Refining a minibinder against a Robbsia protein-tyrosine-phosphatase

The starting design is a helical minibinder of 69 residues that rests against a protein-tyrosine-phosphatase from Robbsia, using its third and fourth helices and the loop between them. Structures and binding changes alike are computed here, and no measurement has confirmed them.

Target sequence: MFNKILIVCHANICRSPMAEALFQASEQVRTRGIVVHSAGLHARDGQEADHVVARLLAERDIDVSAHRSRRITTEMVQDAQLVLVMEERQIREVSDLDPSSRGKVHLLGKWLNVEIYDPYRQAESVYRGSAELVEQSVENWIKKIC

Starting binder: RRSIRERLRRLERRFPVENPEEVVERFLRRFSRRELERLLSNFARSLILNDDPEEAREEFLEVVRRVNQ

Co-folded model of the target and the binder:
């Protein structure tokens, strides 16, 4: 049973805050009491979500103004039953941080067989493309764990 | 409640390895009890989750390689 999910990206300002918010907005996730958090492998603590990401989520009636980035820790990884990363190399980065995490680290895009590229500082169309992959990936994970 | 040794043996029946009892002993030496409980729980959940266990097998064999070094 999956009760705690950690979403991980590079900086915890674009991809993982969006995925976290989309999981948290799901009635299925709330009904099952699944706790979802996010962190970044190379994050600075205390940063807001990316402005474009916040606007895209606002289009979906989701408010992420309270999001503050945080650097991933070994304790966060150990506490989660499922760790979802954006890119294949990030599986190794999480494993290096906590070797006992092997077996619970998967791509967010696993069910679409894709990696989710970082839209940071690119054109808004790149943000929208990345967001679409995140949204579809979150939906697929909800189907698998709920 | 099954012991950690028995849980490791069950996992080795699912993902066969050379010298399985030696591998069990190497796991016990390399990892703390809490780390072993986490690893065993991870693989149990992964097998329930995946339609294709190839990913779980690859992750398990990687841990086996590390304990054999």

The binder's helix 3 runs along target S100 to K104 and reaches the target's N-terminus. Its following loop sits near target K110 and K144, and helix 4 returns past target H106 and R102. Each round alters the baseline, meaning the best design so far, and is compared with it. Substitutions are always in the binder.

Round 1 makes R38L in helix 3, where the arginine lies against target Q78 and S100. The variant is expected to be a stronger binder and becomes the baseline. Leucine keeps the Q78 contact, while binder F31 now meets target P99. Packing without a charge may suit this spot, though the benefit could also come from shifts nearby.

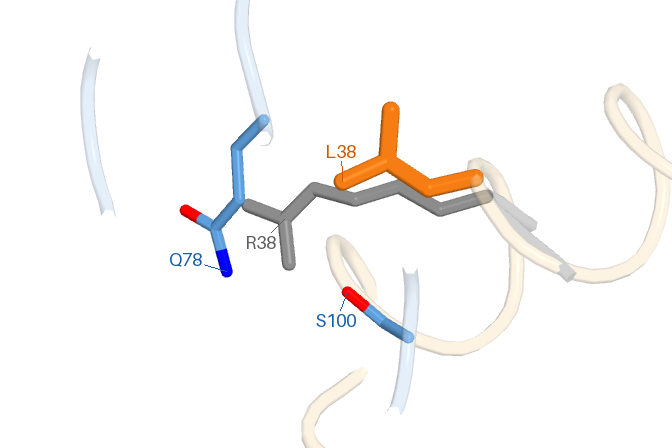
R38L beside target Q78 and S100, with the old side chain gray, the new one orange and target residues blue. These views use one predicted model apiece and draw its polar contacts as dashes; the text goes by what most predictions agree on, which may be fewer bonds.

Round 2 pairs R34G in helix 3 with V63A in helix 4. The arginine only grazes target Q78 and D79, and the valine packs against target R102. The result is a large predicted loss, with no reliable placement of the binder. Glycine can destabilize a helix and alanine offers less packing, so either could be responsible.

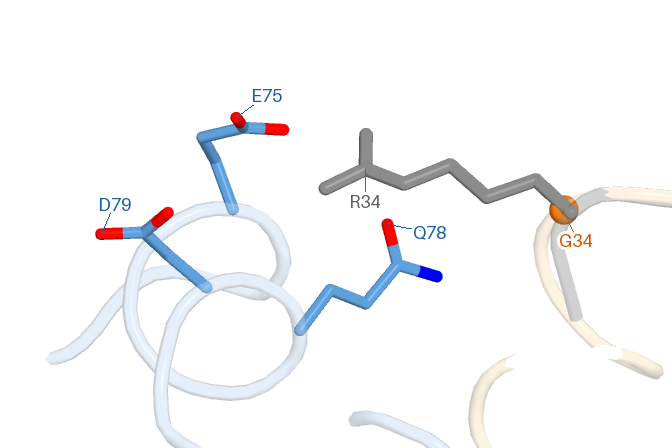
R34G, overlaid on the earlier pose, near target E75, Q78 and D79.

Round 3 tries R66Y in helix 4. The arginine forms a salt bridge with target D96 but also lies near the positive target R102. Tyrosine outperforms it in silico and is kept. The ring rests on target P99, and binder R34 gains a hydrogen bond to target Q78. Aromatic packing on proline and relief from repulsion probably outweigh the lost bridge.

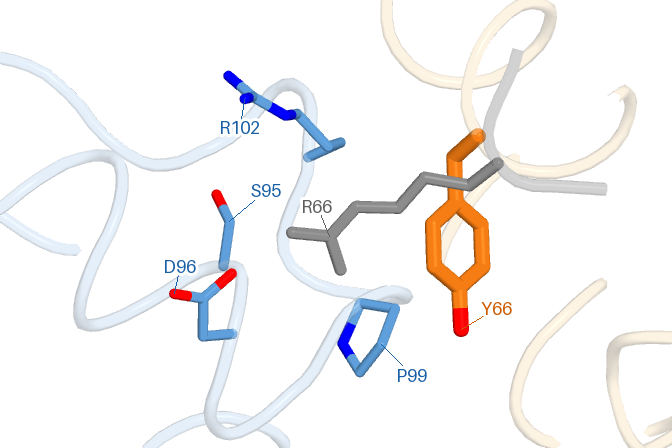
R66Y with target D96, P99 and R102.

Round 4 combines L49A and E62D. The leucine, at the end of helix 3, nestles among target F2, H106, W111 and W141, while the helix 4 glutamate bridges to target R102. Predicted binding falls sharply, and the pose becomes uncertain. Both side chains are shorter, which could leave the aromatic pocket unfilled or the arginine out of reach.

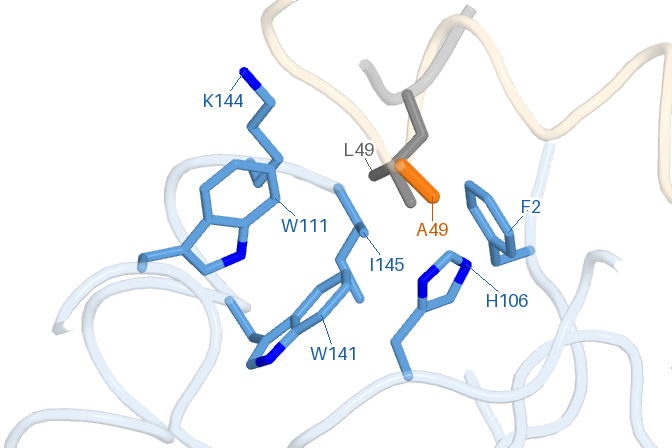
L49A facing target F2, H106, W111 and W141.

Round 5 introduces D51Y at a loop aspartate that pairs with target K144. This design is expected to be a much weaker binder, and its position cannot be modelled with confidence. Tyrosine removes the charge and may be too bulky for the turn.

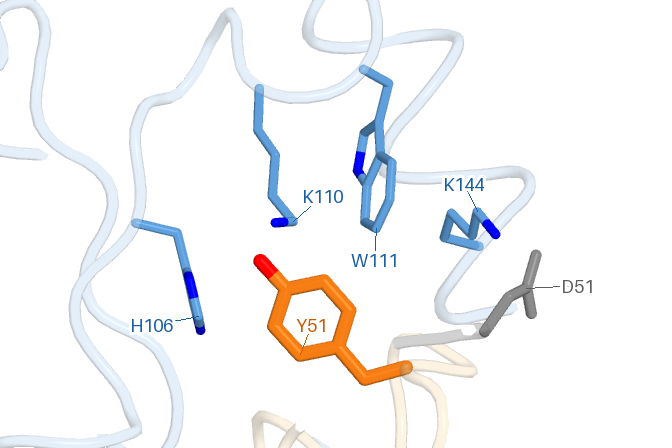
D51Y, overlaid on the earlier pose, near target K110, W111 and K144.

Round 6 makes E58R and E59A in helix 4. E58 has no lasting target contact, whereas E59 bridges to target R102 and touches target G103. The pair brings a predicted gain, and both are carried forward. R58 still has no steady partner, and A59 packs against R102. Binder E55 picks up a hydrogen bond to target H106, while binder N42 loses one to the R102 backbone. These mixed changes do not clearly explain the gain.

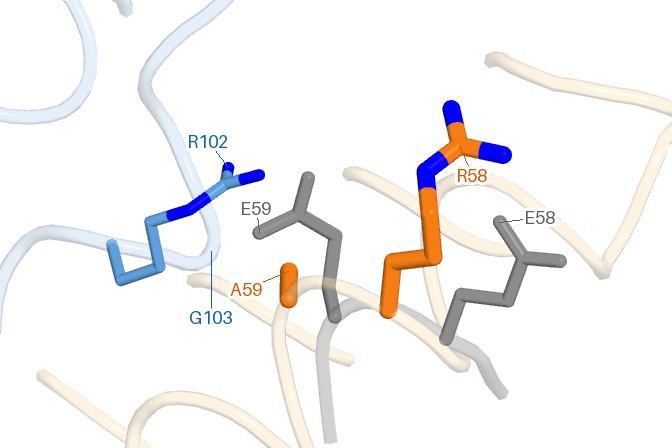
E59A and E58R with target R102 and G103.

Round 7 tests E55L in helix 4, where the glutamate hydrogen-bonds to target H106 and forms a salt bridge with target K110. It underperforms badly in silico, leaving no dependable pose. Leucine can make neither polar interaction, which is the likely cause.

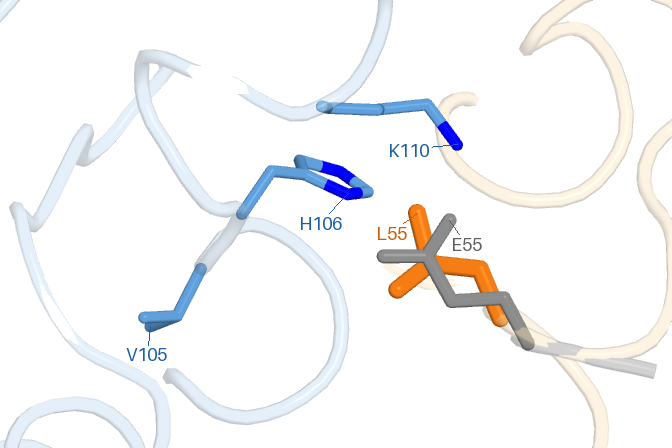
E55L, overlaid on the earlier pose, beside target H106 and K110.

Round 8 joins F31I to L49Q. F31, in the loop before helix 3, covers target P99 and S100, and L49 contacts target H106, W111 and W141. A steep predicted loss follows, with no convincing arrangement of the complex. Losing the ring over proline could hurt, as could placing a polar amide among aromatics.

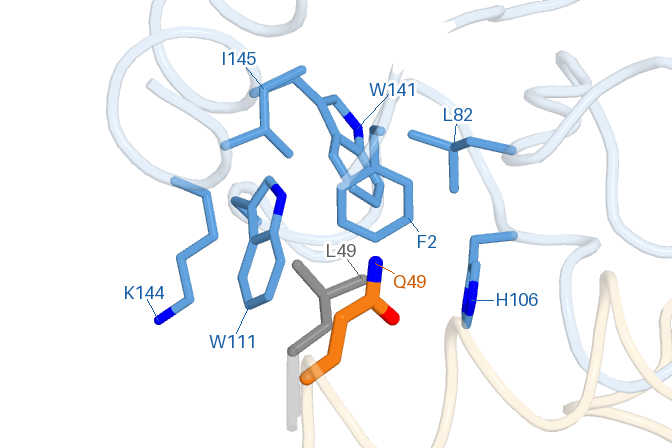
L49Q, overlaid on the earlier pose, among target H106, W111 and W141.

Round 9 changes the same residues, with the same starting contacts, through F31E and L49M. Binding is again expected to be far weaker, and the placement is unresolved. Methionine stays hydrophobic but has a different shape, while glutamate puts charge on a packing surface. Their effects cannot be separated.

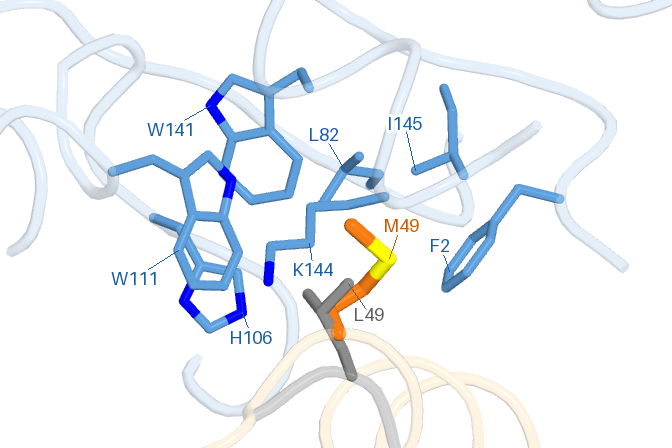
L49M with target F2, H106, W111 and W141.

Round 10 applies E55Q to the glutamate linking target H106 and K110. The predicted loss is large. Glutamine hydrogen-bonds to K110, but the salt bridge and the H106 bond disappear, as does the bridge from binder E62 to target R102. Since both leucine and the similarly sized glutamine fare poorly, the negative charge itself appears to matter.

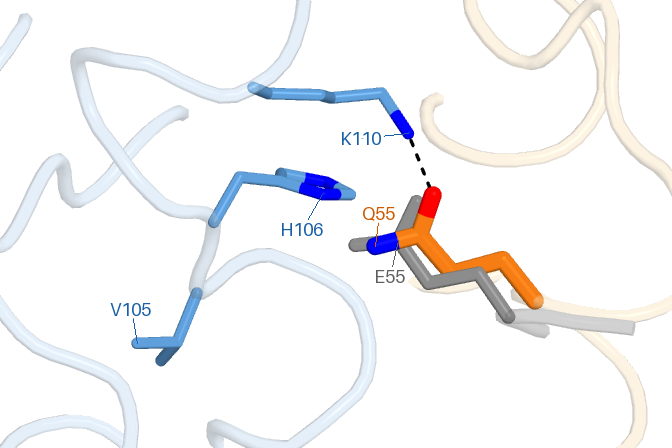
E55Q next to target H106 and K110.

Round 11 makes E35D and F43L in helix 3. E35 touches target S100 and lies near the like-charged target D98, and F43 rests on target G103. The variant falls far behind in silico and finds no trustworthy pose. Aspartate is less favorable in helices, and leucine may cover the glycine backbone less well than a flat ring.

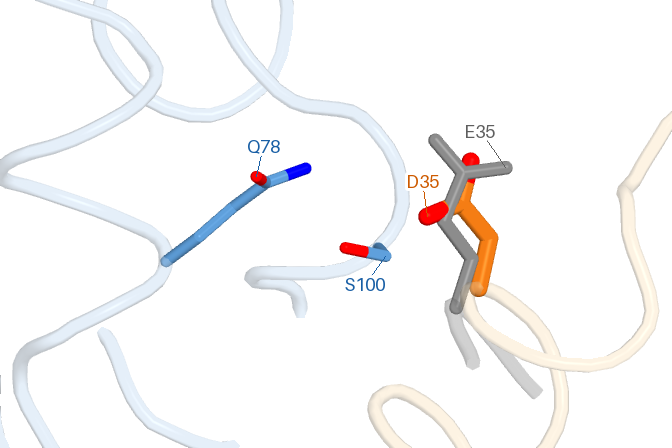
E35D near target Q78 and S100.

Round 12 couples L39I with N50D. The helix 3 leucine packs against target S100, and the loop asparagine just brushes target K110. This variant is expected to be a stronger binder, so both substitutions enter the baseline. I39 keeps the S100 contact, while D50 bridges to K110 and packs against target W111. The new charge pair is a plausible explanation, although neither substitution is tested alone.

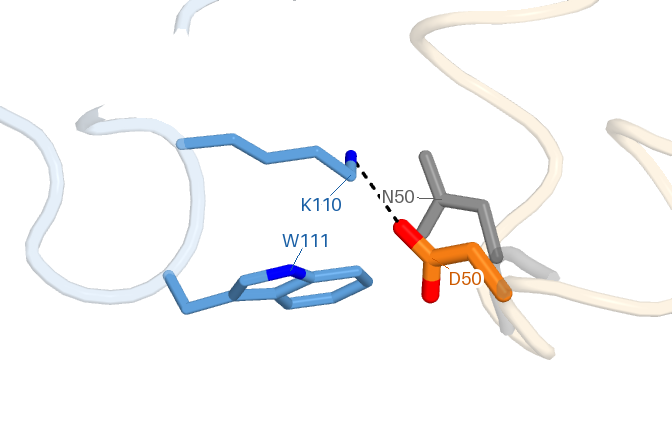
N50D with target K110 and W111.

Round 13 combines E35D with I48P, both in helix 3. E35 still lies by target S100 and D98, and I48 touches target M1. The outcome is a heavy predicted loss, and the binder's location is in doubt. Proline may distort the helix just before L49, but E35D has now appeared in both this and another poor variant, so it may contribute.

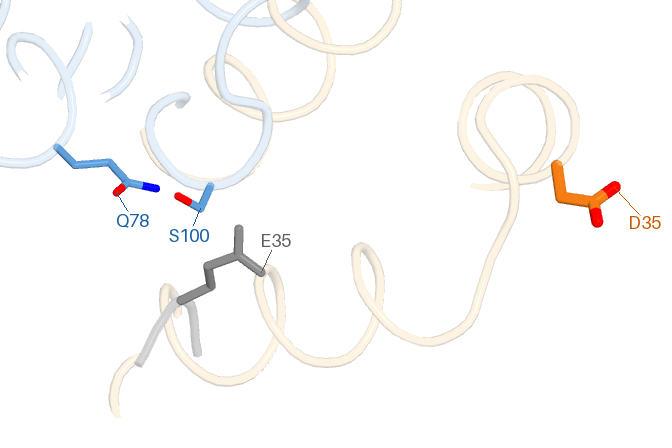
E35D, overlaid on the earlier pose, near target Q78 and S100.

Round 14 makes L38R, restoring the original residue where leucine contacts target Q78. Predicted binding is essentially unchanged, and the baseline keeps leucine. Arginine packs against Q78 too. Leucine's earlier advantage therefore seems to depend on the surrounding sequence.

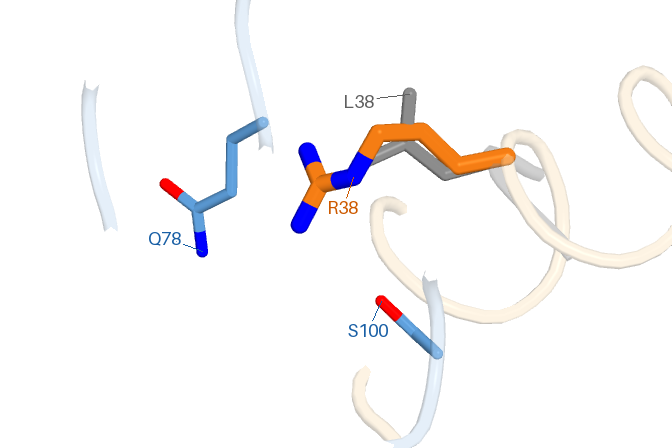
L38R beside target Q78 and S100.

Round 15 tries L38R together with F31H, changing the residue against target Q78 and the ring over target P99 and S100. The design underperforms by a wide margin in silico, with no well-defined pose. Because L38R alone makes little difference, suspicion falls on F31H. A smaller, more polar ring probably covers the proline poorly.

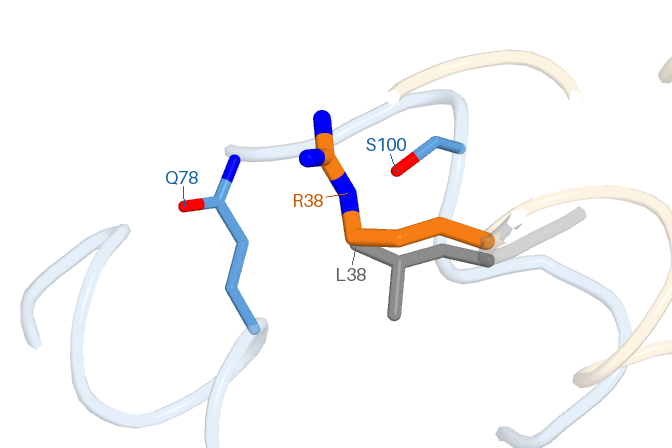
L38R, from the variant with F31H, near target Q78 and S100.

Round 16 pairs L49Q with D50Y. L49 fills the target's aromatic pocket, and D50 contacts target K110 and W111. A much weaker binder is predicted, and how it would sit is unclear. The variant gives up both a hydrophobic side chain and a salt bridge, and either could account for this.

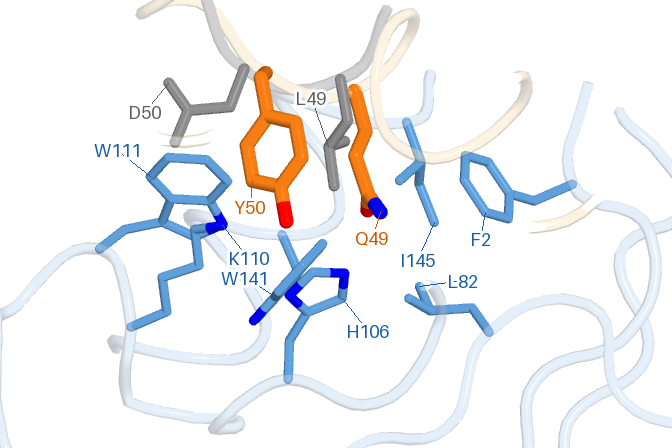
L49Q and D50Y with target F2, H106, K110, W111 and W141.

Round 17 introduces E12L and N42D. E12, in helix 1, has no stable target contact. N42, in helix 3, hydrogen-bonds to the backbone of target S100 and packs against target G103 and K104. The pair outperforms the baseline in silico and is adopted. D42 keeps the packing and trades the hydrogen bond for a salt bridge to K104, and binder E35 gains a hydrogen bond to target Q78. The bridge likely helps, though an indirect effect of L12, which also lacks a steady contact, remains possible.

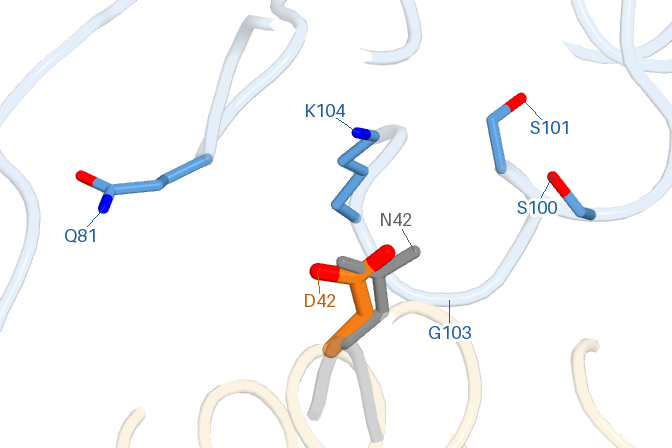
N42D with target S100, G103 and K104.

Round 18 makes L49V alone, in the pocket formed by target F2, H106, W111 and W141. The variant is expected to be a weaker binder and is set aside. Valine touches F2 and W111 but no longer H106 or W141. Binder D50 also slips off W111, although binder D51 regains its bridge to target K144. Valine seems too short to fill the pocket.

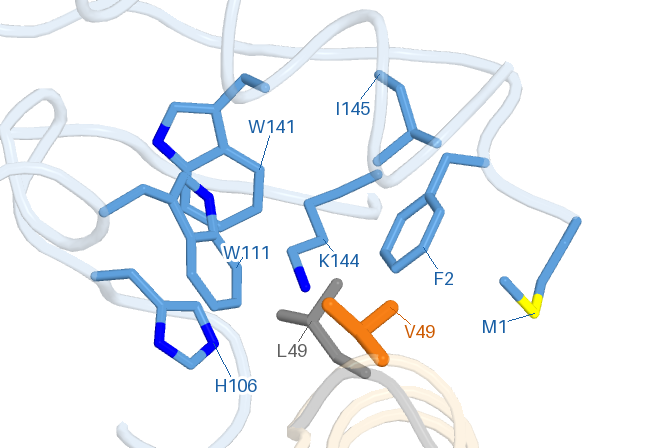
L49V among target F2, H106, W111 and W141.

The best design overall comes from round 17 and carries E12L, R38L, L39I, N42D, N50D, E58R, E59A and R66Y. It is predicted to bind far more strongly than the start, with a confidently modelled interface.

Final binder: RRSIRERLRRLLRRFPVENPEEVVERFLRRFSRRELELILSDFARSLILDDDPEEARRAFLEVVRYVNQ

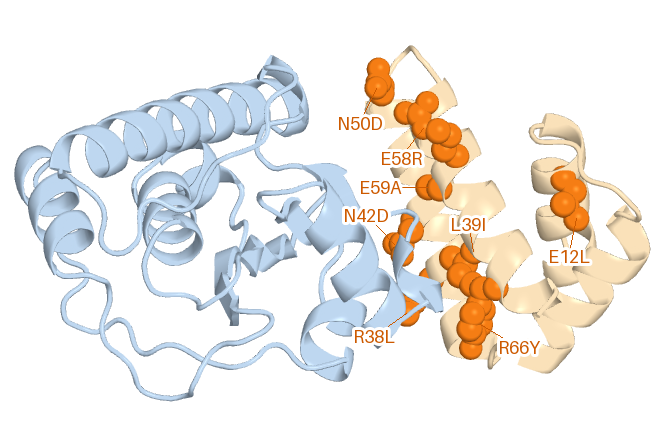
The final complex, with the target pale blue, the binder pale orange and side chains that differ from the start as orange spheres.

For this target, the predictions favor hydrophobic packing flanked by well-placed acids. Leucine at binder position 49 suits the pocket of target F2, H106, W111 and W141, and phenylalanine at 31 and tyrosine at 66 cover target P99. Glutamate at 55 engages target H106 and K110. Aspartates at 42 and 50 complement target K104 and K110, though each arrives with a second substitution. Binder F43 on target G103, and E62 and V63 on target R102, are worth retaining on less direct evidence. Position 38 accepts leucine or arginine in the later design, and position 59 can do without its acid.

The predictions argue against neutralizing binder E55, shortening L49, making F31 polar or replacing D51 with tyrosine. They also suggest caution with glycine, proline or E35D in helix 3, each seen only in paired substitutions.